# Substitutions in a minibinder against a Spirochaetia acyl-CoA thioester hydrolase

A tryptophan on a strand, near valine and leucine side chains, was the landmark of the binding site on this Spirochaetia acyl-CoA thioester hydrolase. The target sequence may represent one domain of the enzyme. All structures and outcomes below were computed, and none was measured in an assay.

Target sequence: MAVLKNRPERALPEGLGKSESRGVFLCTLPVLWCDLDANGHLNNGRYQSYLDEARMQAFDHAGLGVATMRANNQGPVIYEATLRYRSPVEHPESLTILTWLDSTNRSRGNVKQEMYRASDQCLVCEASFKGIFMDFNRGRPINFPERFLDAFGLP

Starting 65-residue minibinder: MSEKILVRLRIPARPSKDRATVVLFDPNNPGEAYAVEVENADELKDNDYYWVYREGGALRFERVQ

In silico complex, binder last:
């Protein structure tokens, strides 16, 4: 073996790796073989599916999971999505996805996400999703719940 | 004082001048990332490398030159 880079075990600083933070949600998802294009790269049209999954996991953590939204007949309506592709993704690979709220104004929110290759921590995609939180029973916007804003570290 | 670990910081959000939620990427353990809420964060630089350790119960950040 030319290079075995086993490092001696180190004690992590207390509190790292054991608790969820407020404000930023981390999610790691495996790249699926079926999502590759003919060049062996993650198809650009498939990036959004990974971002959507990570965003729903963040919402679930913050108290607005699919079951809750369905029960209350409420949900975000996305009106703008921006994706910027920075580097290719191949297989095997996993994606570490950061999800946070950039801003909110009552019913409006701008969800930001970043994708990194887990293997080398390279930024591969930046994304923004602007939406309005709707009450579909009343057909009008409603404010995000305080629990949701608190989980994302917003006032 | 705990052993220092090398991380690269990503600071997606600063809810105030002094508070930040930071993501710590450990380049010596790819695939490992941690998120922590930090107070007194005004001098932390996004995308820079730091030594991170605990001293007296507090999480400390020492910038790598």
């Amino acid at each position: 073996m030319a290079v075995l880079k086993n490092r001696p075990e180190r004690a992590l600083p207390e509190g790292l790796g054991k608790s969820e933070s407020r404000g930023v949600f981390l999610c790691t998802l495996p790249v699926l073989w079926c999502d590759l294009d003919a060049n062996g790269h993650l198809n650009n049209g498939r990036y959004q599916s990974y971002l959507d999954e990570a965003r729903m996991q963040a919402f679930d953590h913050a108290g607005l999971g699919v079951a809750t939204m369905r029960a209350n007949n409420q949900g975000p309506v996305i009106y703008e999505a921006t994706l910027r592709y920075r580097s290719p993704v191949e297989h095997p690979e996993s994606l570490t996805i950061l999800t946070w709220l950039d801003s909110t104004n009552r019913s409006r929110g701008n969800v930001k996400q970043e994708m990194y290759r887990a293997s080398d921590q390279c930024l591969v995609c930046e994304a923004s999703f602007k939406g309005i939180f709707m009450d579909f029973n009343r057909g009008r916007p409603i404010n995000f719940p305080e629990r949701f804003l608190d989980a994302f570290g917003l006032p | 004082m705990s052993e220092k670990i090398l991380v690269r910081l990503r600071i997606p959000a600063r809810p105030s001048k002094d508070r930040a939620t930071v993501v710590l990427f450990d380049p010596n353990n790819p695939g490992e990332a941690y998120a922590v809420e930090v107070e007194n964060a005004d001098e932390l630089k996004d995308n820079d490398y730091y030594w991170v350790y605990r001293e007296g119960g507090a999480l400390r950040f020492e910038r790598v030159q």

In the starting model, binder Pro12 lay against target Trp100 and Val24. Binder Val23 and Phe25 covered target Leu26, Leu98 and Tyr116, while binder Arg10 and Glu37 paired with target Glu114 and Arg22, respectively. Every substitution was in the binder, and each trial was compared with the parent sequence, the best design up to that point.

Trial 1. The bottom line on R10K+A33R was much poorer predicted binding, with no reliable pose. Binder Arg10 had formed a salt bridge with target Glu114, and binder Ala33 had grazed target Leu26. Lysine keeps the charge but has less reach, while arginine at 33 would bring bulk and charge beside a leucine. Either could have been responsible.

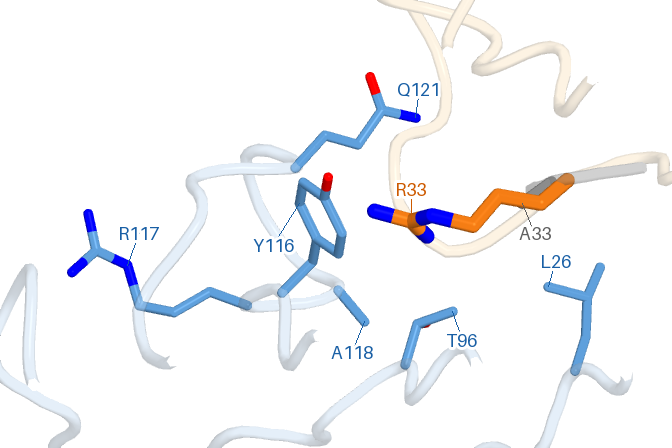
A33R laid onto the parent pose near target Leu26, Thr96 and Tyr116, with the old side chain gray, the new one orange and target residues blue. In every panel, a dashed line is a polar contact in that particular model; only those that persist from model to model count as bonds in the text.

Trial 2. Variant Y34P+R54Y showed a large loss of predicted affinity and could not be placed with confidence. Binder Tyr34 had rested on target Leu12, Leu16 and Gly17, and binder Arg54 had hydrogen-bonded to the backbone of target Glu14. Proline removes the ring and a backbone hydrogen-bond donor, so it may also have disrupted the binder's fourth strand.

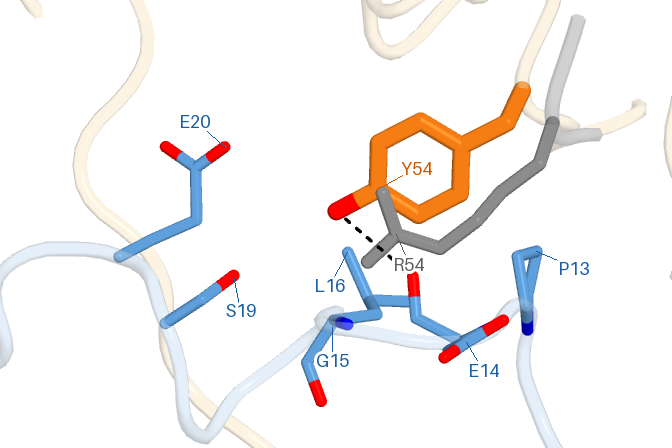
R54Y near target Pro13, Glu14 and Leu16.

Trial 3. As for I5V+N28D, the binder was predicted to bind about as well as before, and the parent sequence stayed. The shorter side chain at binder position 5 met target Leu12 instead of Pro13. Binder Asp28, in a loop, gained a salt bridge with target Arg7, which brought no net benefit in this pairing.

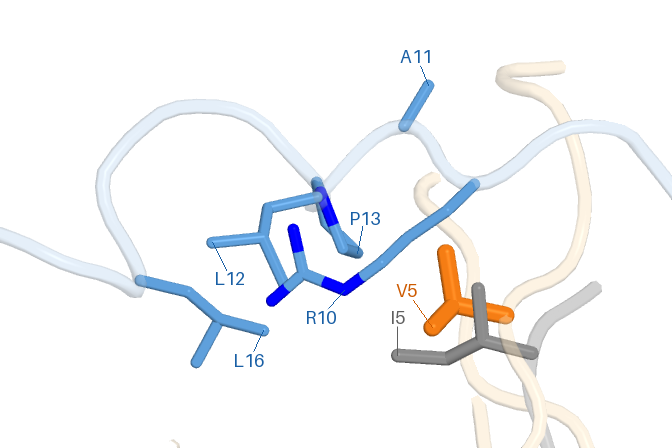
I5V near target Leu12, Pro13 and Leu16.

Trial 4. Taken as a whole, I5V+P27S was expected to bind more tightly, and it became the parent sequence. Binder Val5 only brushed target Pro13, and binder Ser27 stayed as marginal to target Gln121 as proline had been, so the contacts did not explain the gain. Since I5V also featured in trial 3, freeing the loop from proline may have helped.

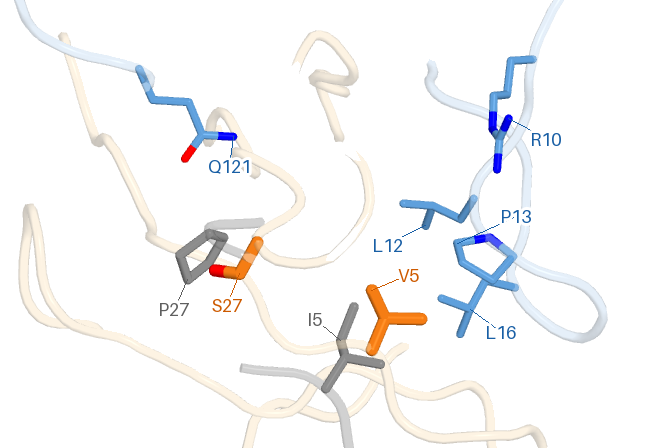
I5V and P27S with target Leu12, Pro13 and Gln121.

Trial 5. Predicted engagement by F25Y+A33F waned sharply, leaving no dependable pose. Binder Phe25 had packed against target Tyr116 and Gln121, where an added hydroxyl might not fit. Binder Ala33 had lain just within reach of target Leu26 and Thr96. As in trial 1, a large residue at 33 accompanied the loss, suggesting limited room.

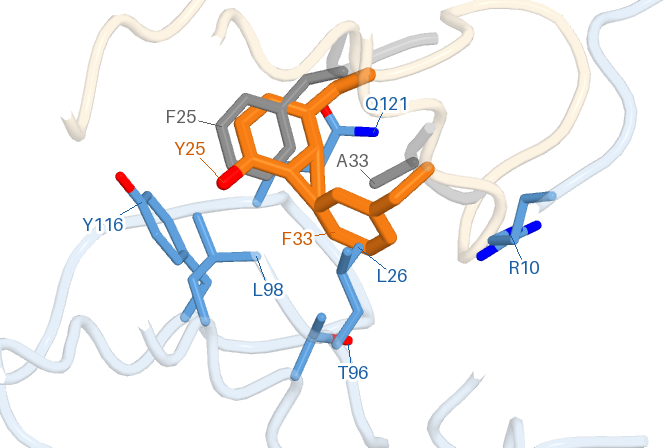
F25Y and A33F among target Leu26, Thr96, Tyr116 and Gln121.

Trial 6. For R10E+F25Y, the result was far poorer predicted binding, again without a trustworthy pose. Binder Arg10 had bonded to both Glu114 and Tyr116 of the target, and glutamate would face Glu114 with a like charge. Repulsion was plausible, but F25Y was shared with trial 5 and could have contributed.

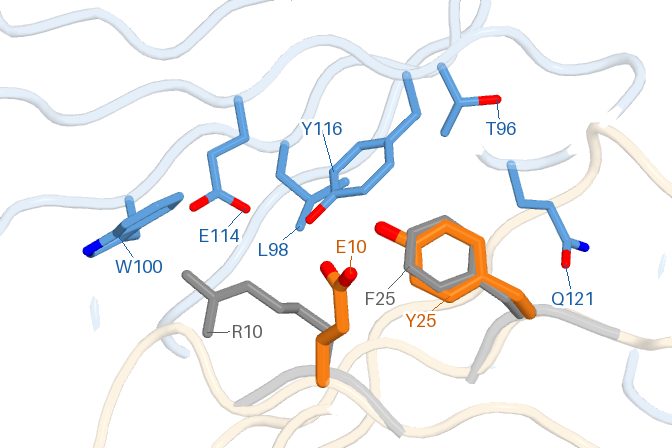
F25Y and R10E laid onto the parent pose near target Glu114, Tyr116 and Gln121.

Trial 7. Variant P15L+E37D matched the parent sequence in predicted affinity and was not kept. Binder Leu15 packed against target Gly153, which proline had hardly reached. The shorter binder Asp37 gave up the salt bridge to target Arg22, instead touching target Ser21 and hydrogen-bonding to the backbone of target Glu20 and Arg22. Gains and losses may have cancelled.

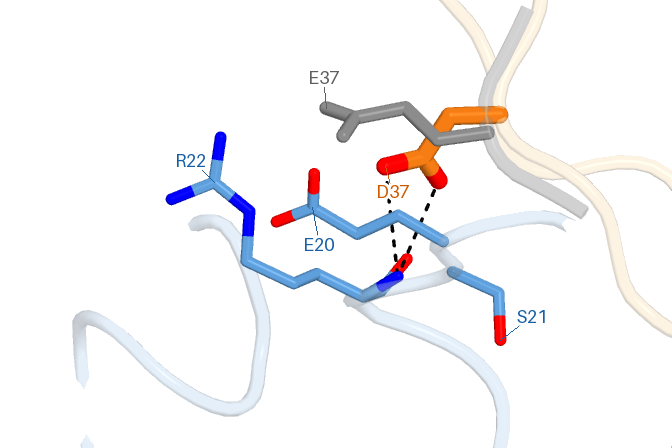
E37D beside target Glu20, Ser21 and Arg22.

Trial 8. With A35H+R54W, the binder ended up binding much worse in the prediction, and its pose shifted. Binder Ala35 had rested on target Leu26 alone, whereas histidine also reached target Lys18, Ser19 and Ser21 and formed hydrogen bonds. Binder position 54 moved from the edge of target Gly15 and Leu16 onto Ala11. The new contacts may have reflected displacement by bulky rings rather than a better fit.

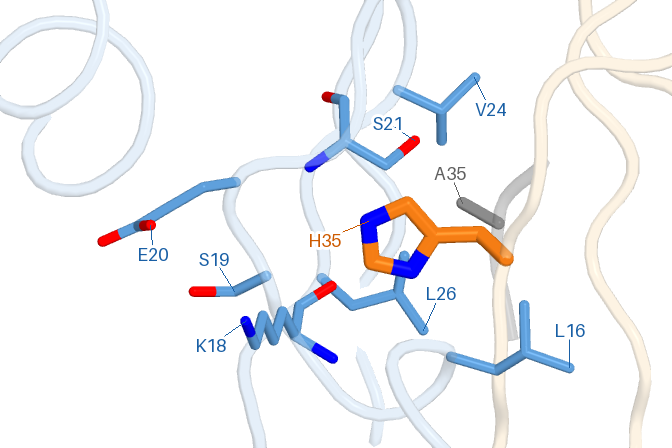
A35H near target Lys18, Ser19, Ser21 and Leu26.

Trial 9. P12T+L24F was expected to bind far less tightly, and no credible pose emerged. Binder Pro12 had offered a rigid, nonpolar ring to target Val24 and Trp100, which a polar threonine would mimic poorly. Binder Leu24 had no consistent target contact in the parent sequence, although phenylalanine there could have disturbed the fold.

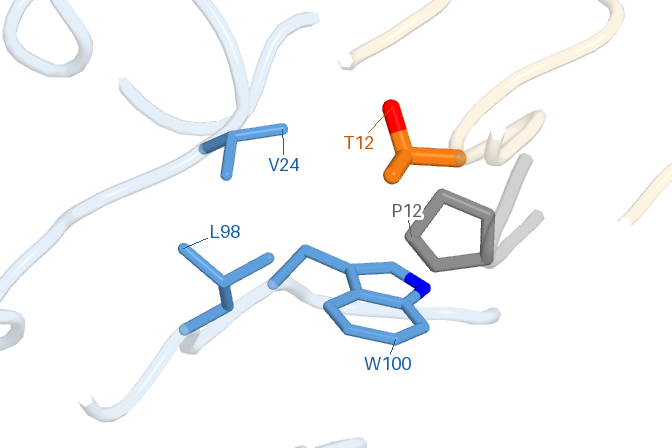
P12T near target Val24, Leu98 and Trp100.

Trial 10. Modelled engagement by A13M+T21S intensified, and both substitutions were carried forward. Binder Met13 packed against target Gly23 and Trp100, where alanine had only skimmed the tryptophan; a flexible, nonpolar chain suits an aromatic face. Binder Ser21 kept threonine's hydrogen bond to the backbone of target Arg22. As the pose shifted, binder Val23 gained target Val24, and binder Arg10 lost its bond to target Tyr116. Neither substitution was tested separately.

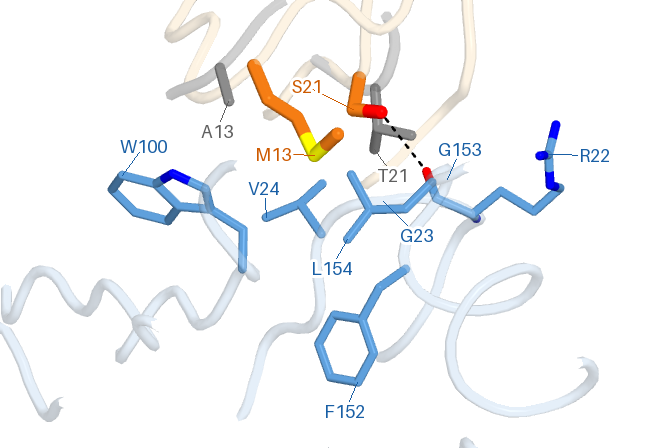
T21S and A13M with target Arg22, Gly23, Val24 and Trp100.

Trial 11. The bottom line on N28P+Y34F was poorer predicted binding in a shifted pose. Binder Pro28 lost asparagine's faint contact with target Arg10. Without its hydroxyl, the ring at binder position 34 kept target Leu12 but exchanged Leu16 and Lys18 for Ala11 and Pro13. Either this move or a stiffer loop could have been costly.

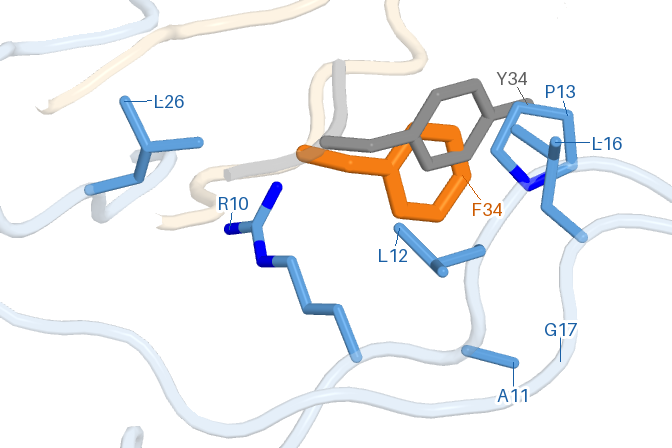
Y34F near target Ala11, Leu12, Pro13 and Leu16.

Trial 12. Variant V22W+V23Q suffered a large drop in predicted affinity and had no well-defined pose. Binder Val23 had nestled among target Val24, Leu26 and Leu98, a nonpolar patch offering little to a glutamine amide. Binder Val22 had scarcely met target Val24, but tryptophan there might have strained the binder's own packing.

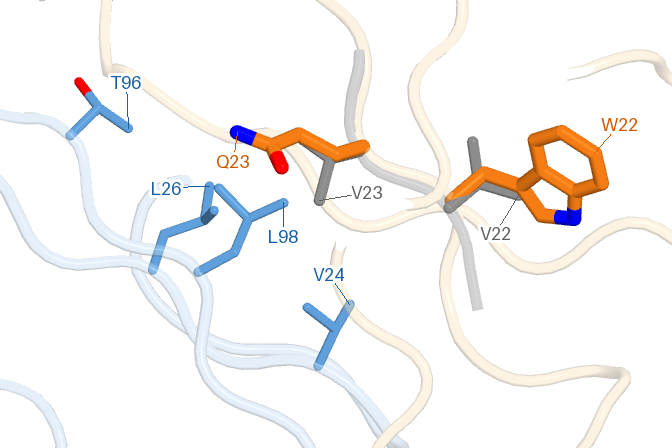
V23Q and V22W laid onto the parent pose near target Val24, Leu26 and Leu98.

Trial 13. As for M1S+A58K, predicted binding stayed about the same, and neither substitution was retained. Neither position touched the target consistently before or after, which probably explained the tolerance. Contacts appeared elsewhere, including binder Ser2 with target Ala11 and binder Val5 with target Leu12, without a net gain.

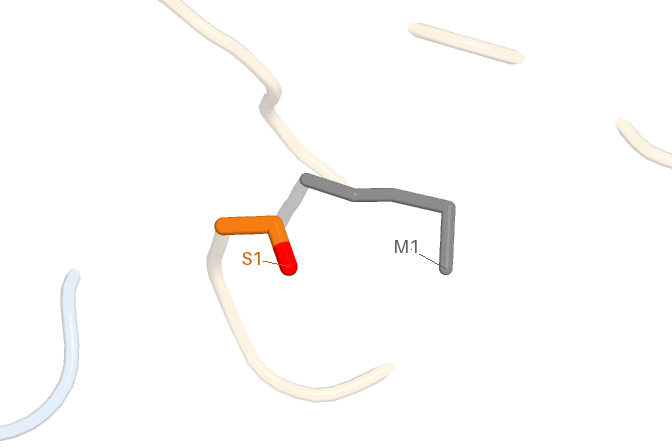
M1S, with no target residue close enough to be drawn.

Trial 14. Taken together, R10S+N28Q was expected to bind less tightly than the parent sequence. Binder Ser10 lost the salt bridge and lay only loosely near target Leu98, Glu114 and Tyr116, while binder Gln28 remained peripheral to target Arg10. The pose shifted, and binder Val23 lost target Val24. The missing charge pair was the likelier cause.

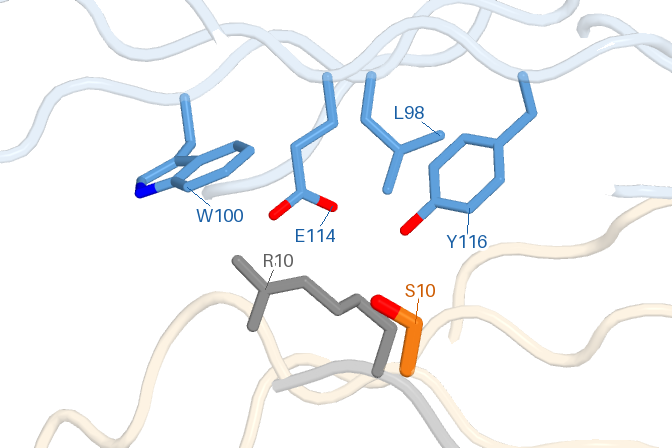
R10S near target Leu98, Glu114 and Tyr116.

Trial 15. Computed engagement by V23I+L59F waned. Binder Ile23 kept valine's partners, target Val24, Leu26 and Leu98, and binder Phe59 extended from target Pro13 across Glu14, Gly15 and Leu16. The contacts did not account for the loss, although larger side chains may have crowded the interface.

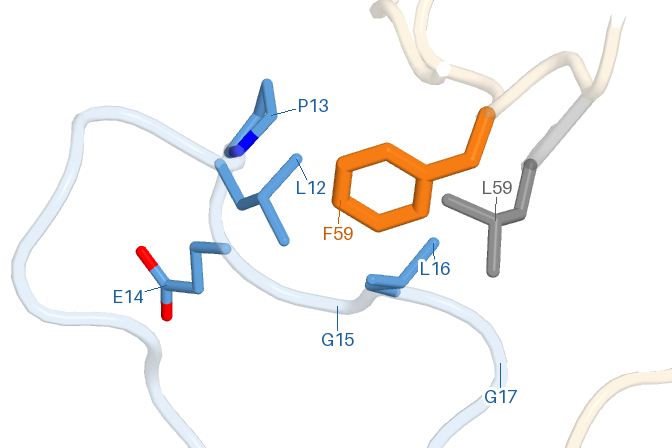
L59F beside target Pro13, Glu14, Gly15 and Leu16.

Trial 16. P30I+V36N came down to much poorer predicted binding, with the pose left uncertain. The backbone of binder Pro30 had hydrogen-bonded to target Gln121, and binder Val36 had packed against target Leu16. Isoleucine may have reshaped the loop, while asparagine would set a polar group against a leucine.

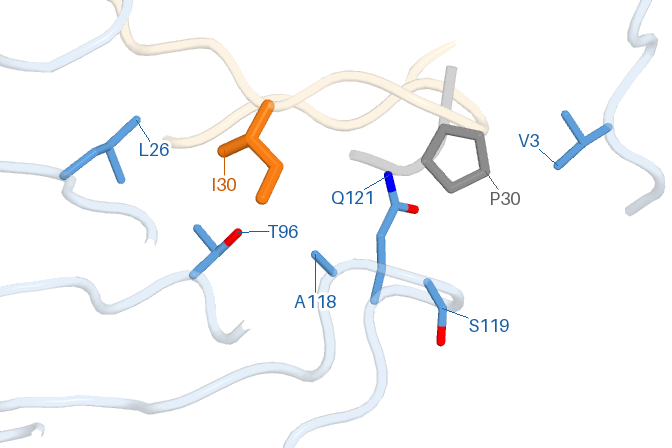
P30I laid onto the parent pose near target Ala118, Ser119 and Gln121.

Trial 17. Variant M13L+F25T gave a steep fall in predicted affinity and a shifted pose. Binder Leu13 kept target Gly23 but lost Trp100, and binder Thr25 kept target Gln121 but lost Tyr116. Both shorter side chains thus gave up an aromatic partner, a likely cost that could not be divided between them.

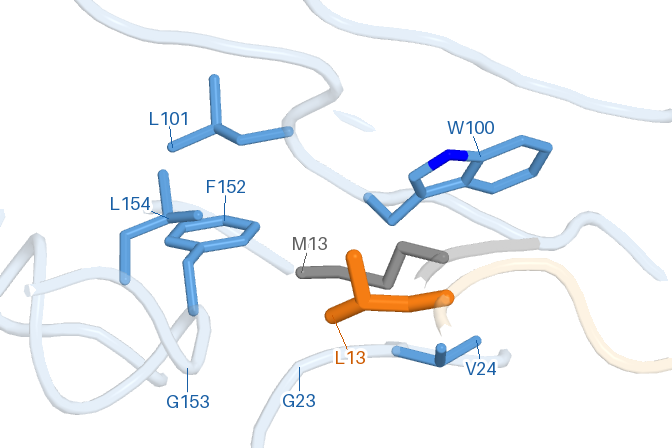
M13L near target Gly23, Val24 and Trp100.

Trial 18. With P15L+S27Q, the binder was predicted to bind better, and this variant became the parent sequence. Binder Leu15 again packed against target Gly153, and the longer binder Gln27 hydrogen-bonded to target Gln121, which serine had only brushed. The pose shifted, and binder Ser21 traded its packing for a hydrogen bond to the backbone of target Val24. P15L had brought no net gain in trial 7, hinting at a role for Gln27, but the parent sequence and accompanying substitution differed there.

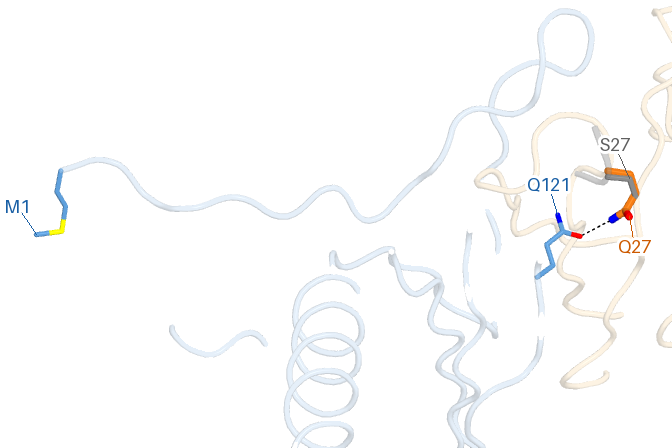
S27Q with target Met1 and Gln121.

The trial 18 variant was the best design overall. It carried I5V+A13M+P15L+T21S+P27Q relative to the start, with far better predicted binding and a confidently modelled interface.

Final sequence: MSEKVLVRLRIPMRLSKDRASVVLFDQNNPGEAYAVEVENADELKDNDYYWVYREGGALRFERVQ

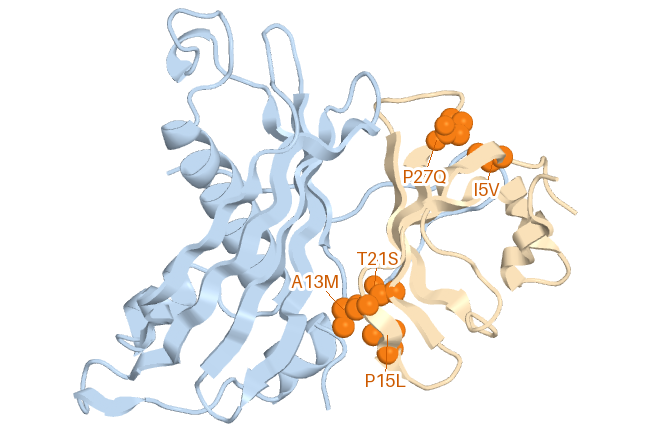
The whole final complex, with the target pale blue, the binder pale orange and side chains that differ from the start as orange spheres.

Because substitutions came in pairs, the preferences at single positions remain inferences. The predictions favored a nonpolar center, with binder Pro12 and Met13 against target Trp100, binder Val23 among target Val24, Leu26 and Leu98, and binder Phe25 on target Tyr116. At the edges, they favored binder Leu15 on target Gly153, and binder Val5, Tyr34 and Val36 along the target loop from Leu12 to Leu16.

Among polar contacts, the favored design kept binder Arg10 opposite target Glu114 and binder Glu37 opposite target Arg22, although the latter pairing appeared replaceable. It used a small hydroxyl side chain, binder Ser21, to bond to the target backbone, and an amide, binder Gln27, to reach target Gln121.

The predictions disfavored variants that replaced binder Arg10 or Phe25, put polar residues at binder positions 12, 23 or 36, placed bulky residues at 33 or 35, or introduced proline at 34. Added contacts alone did not ensure better predicted binding.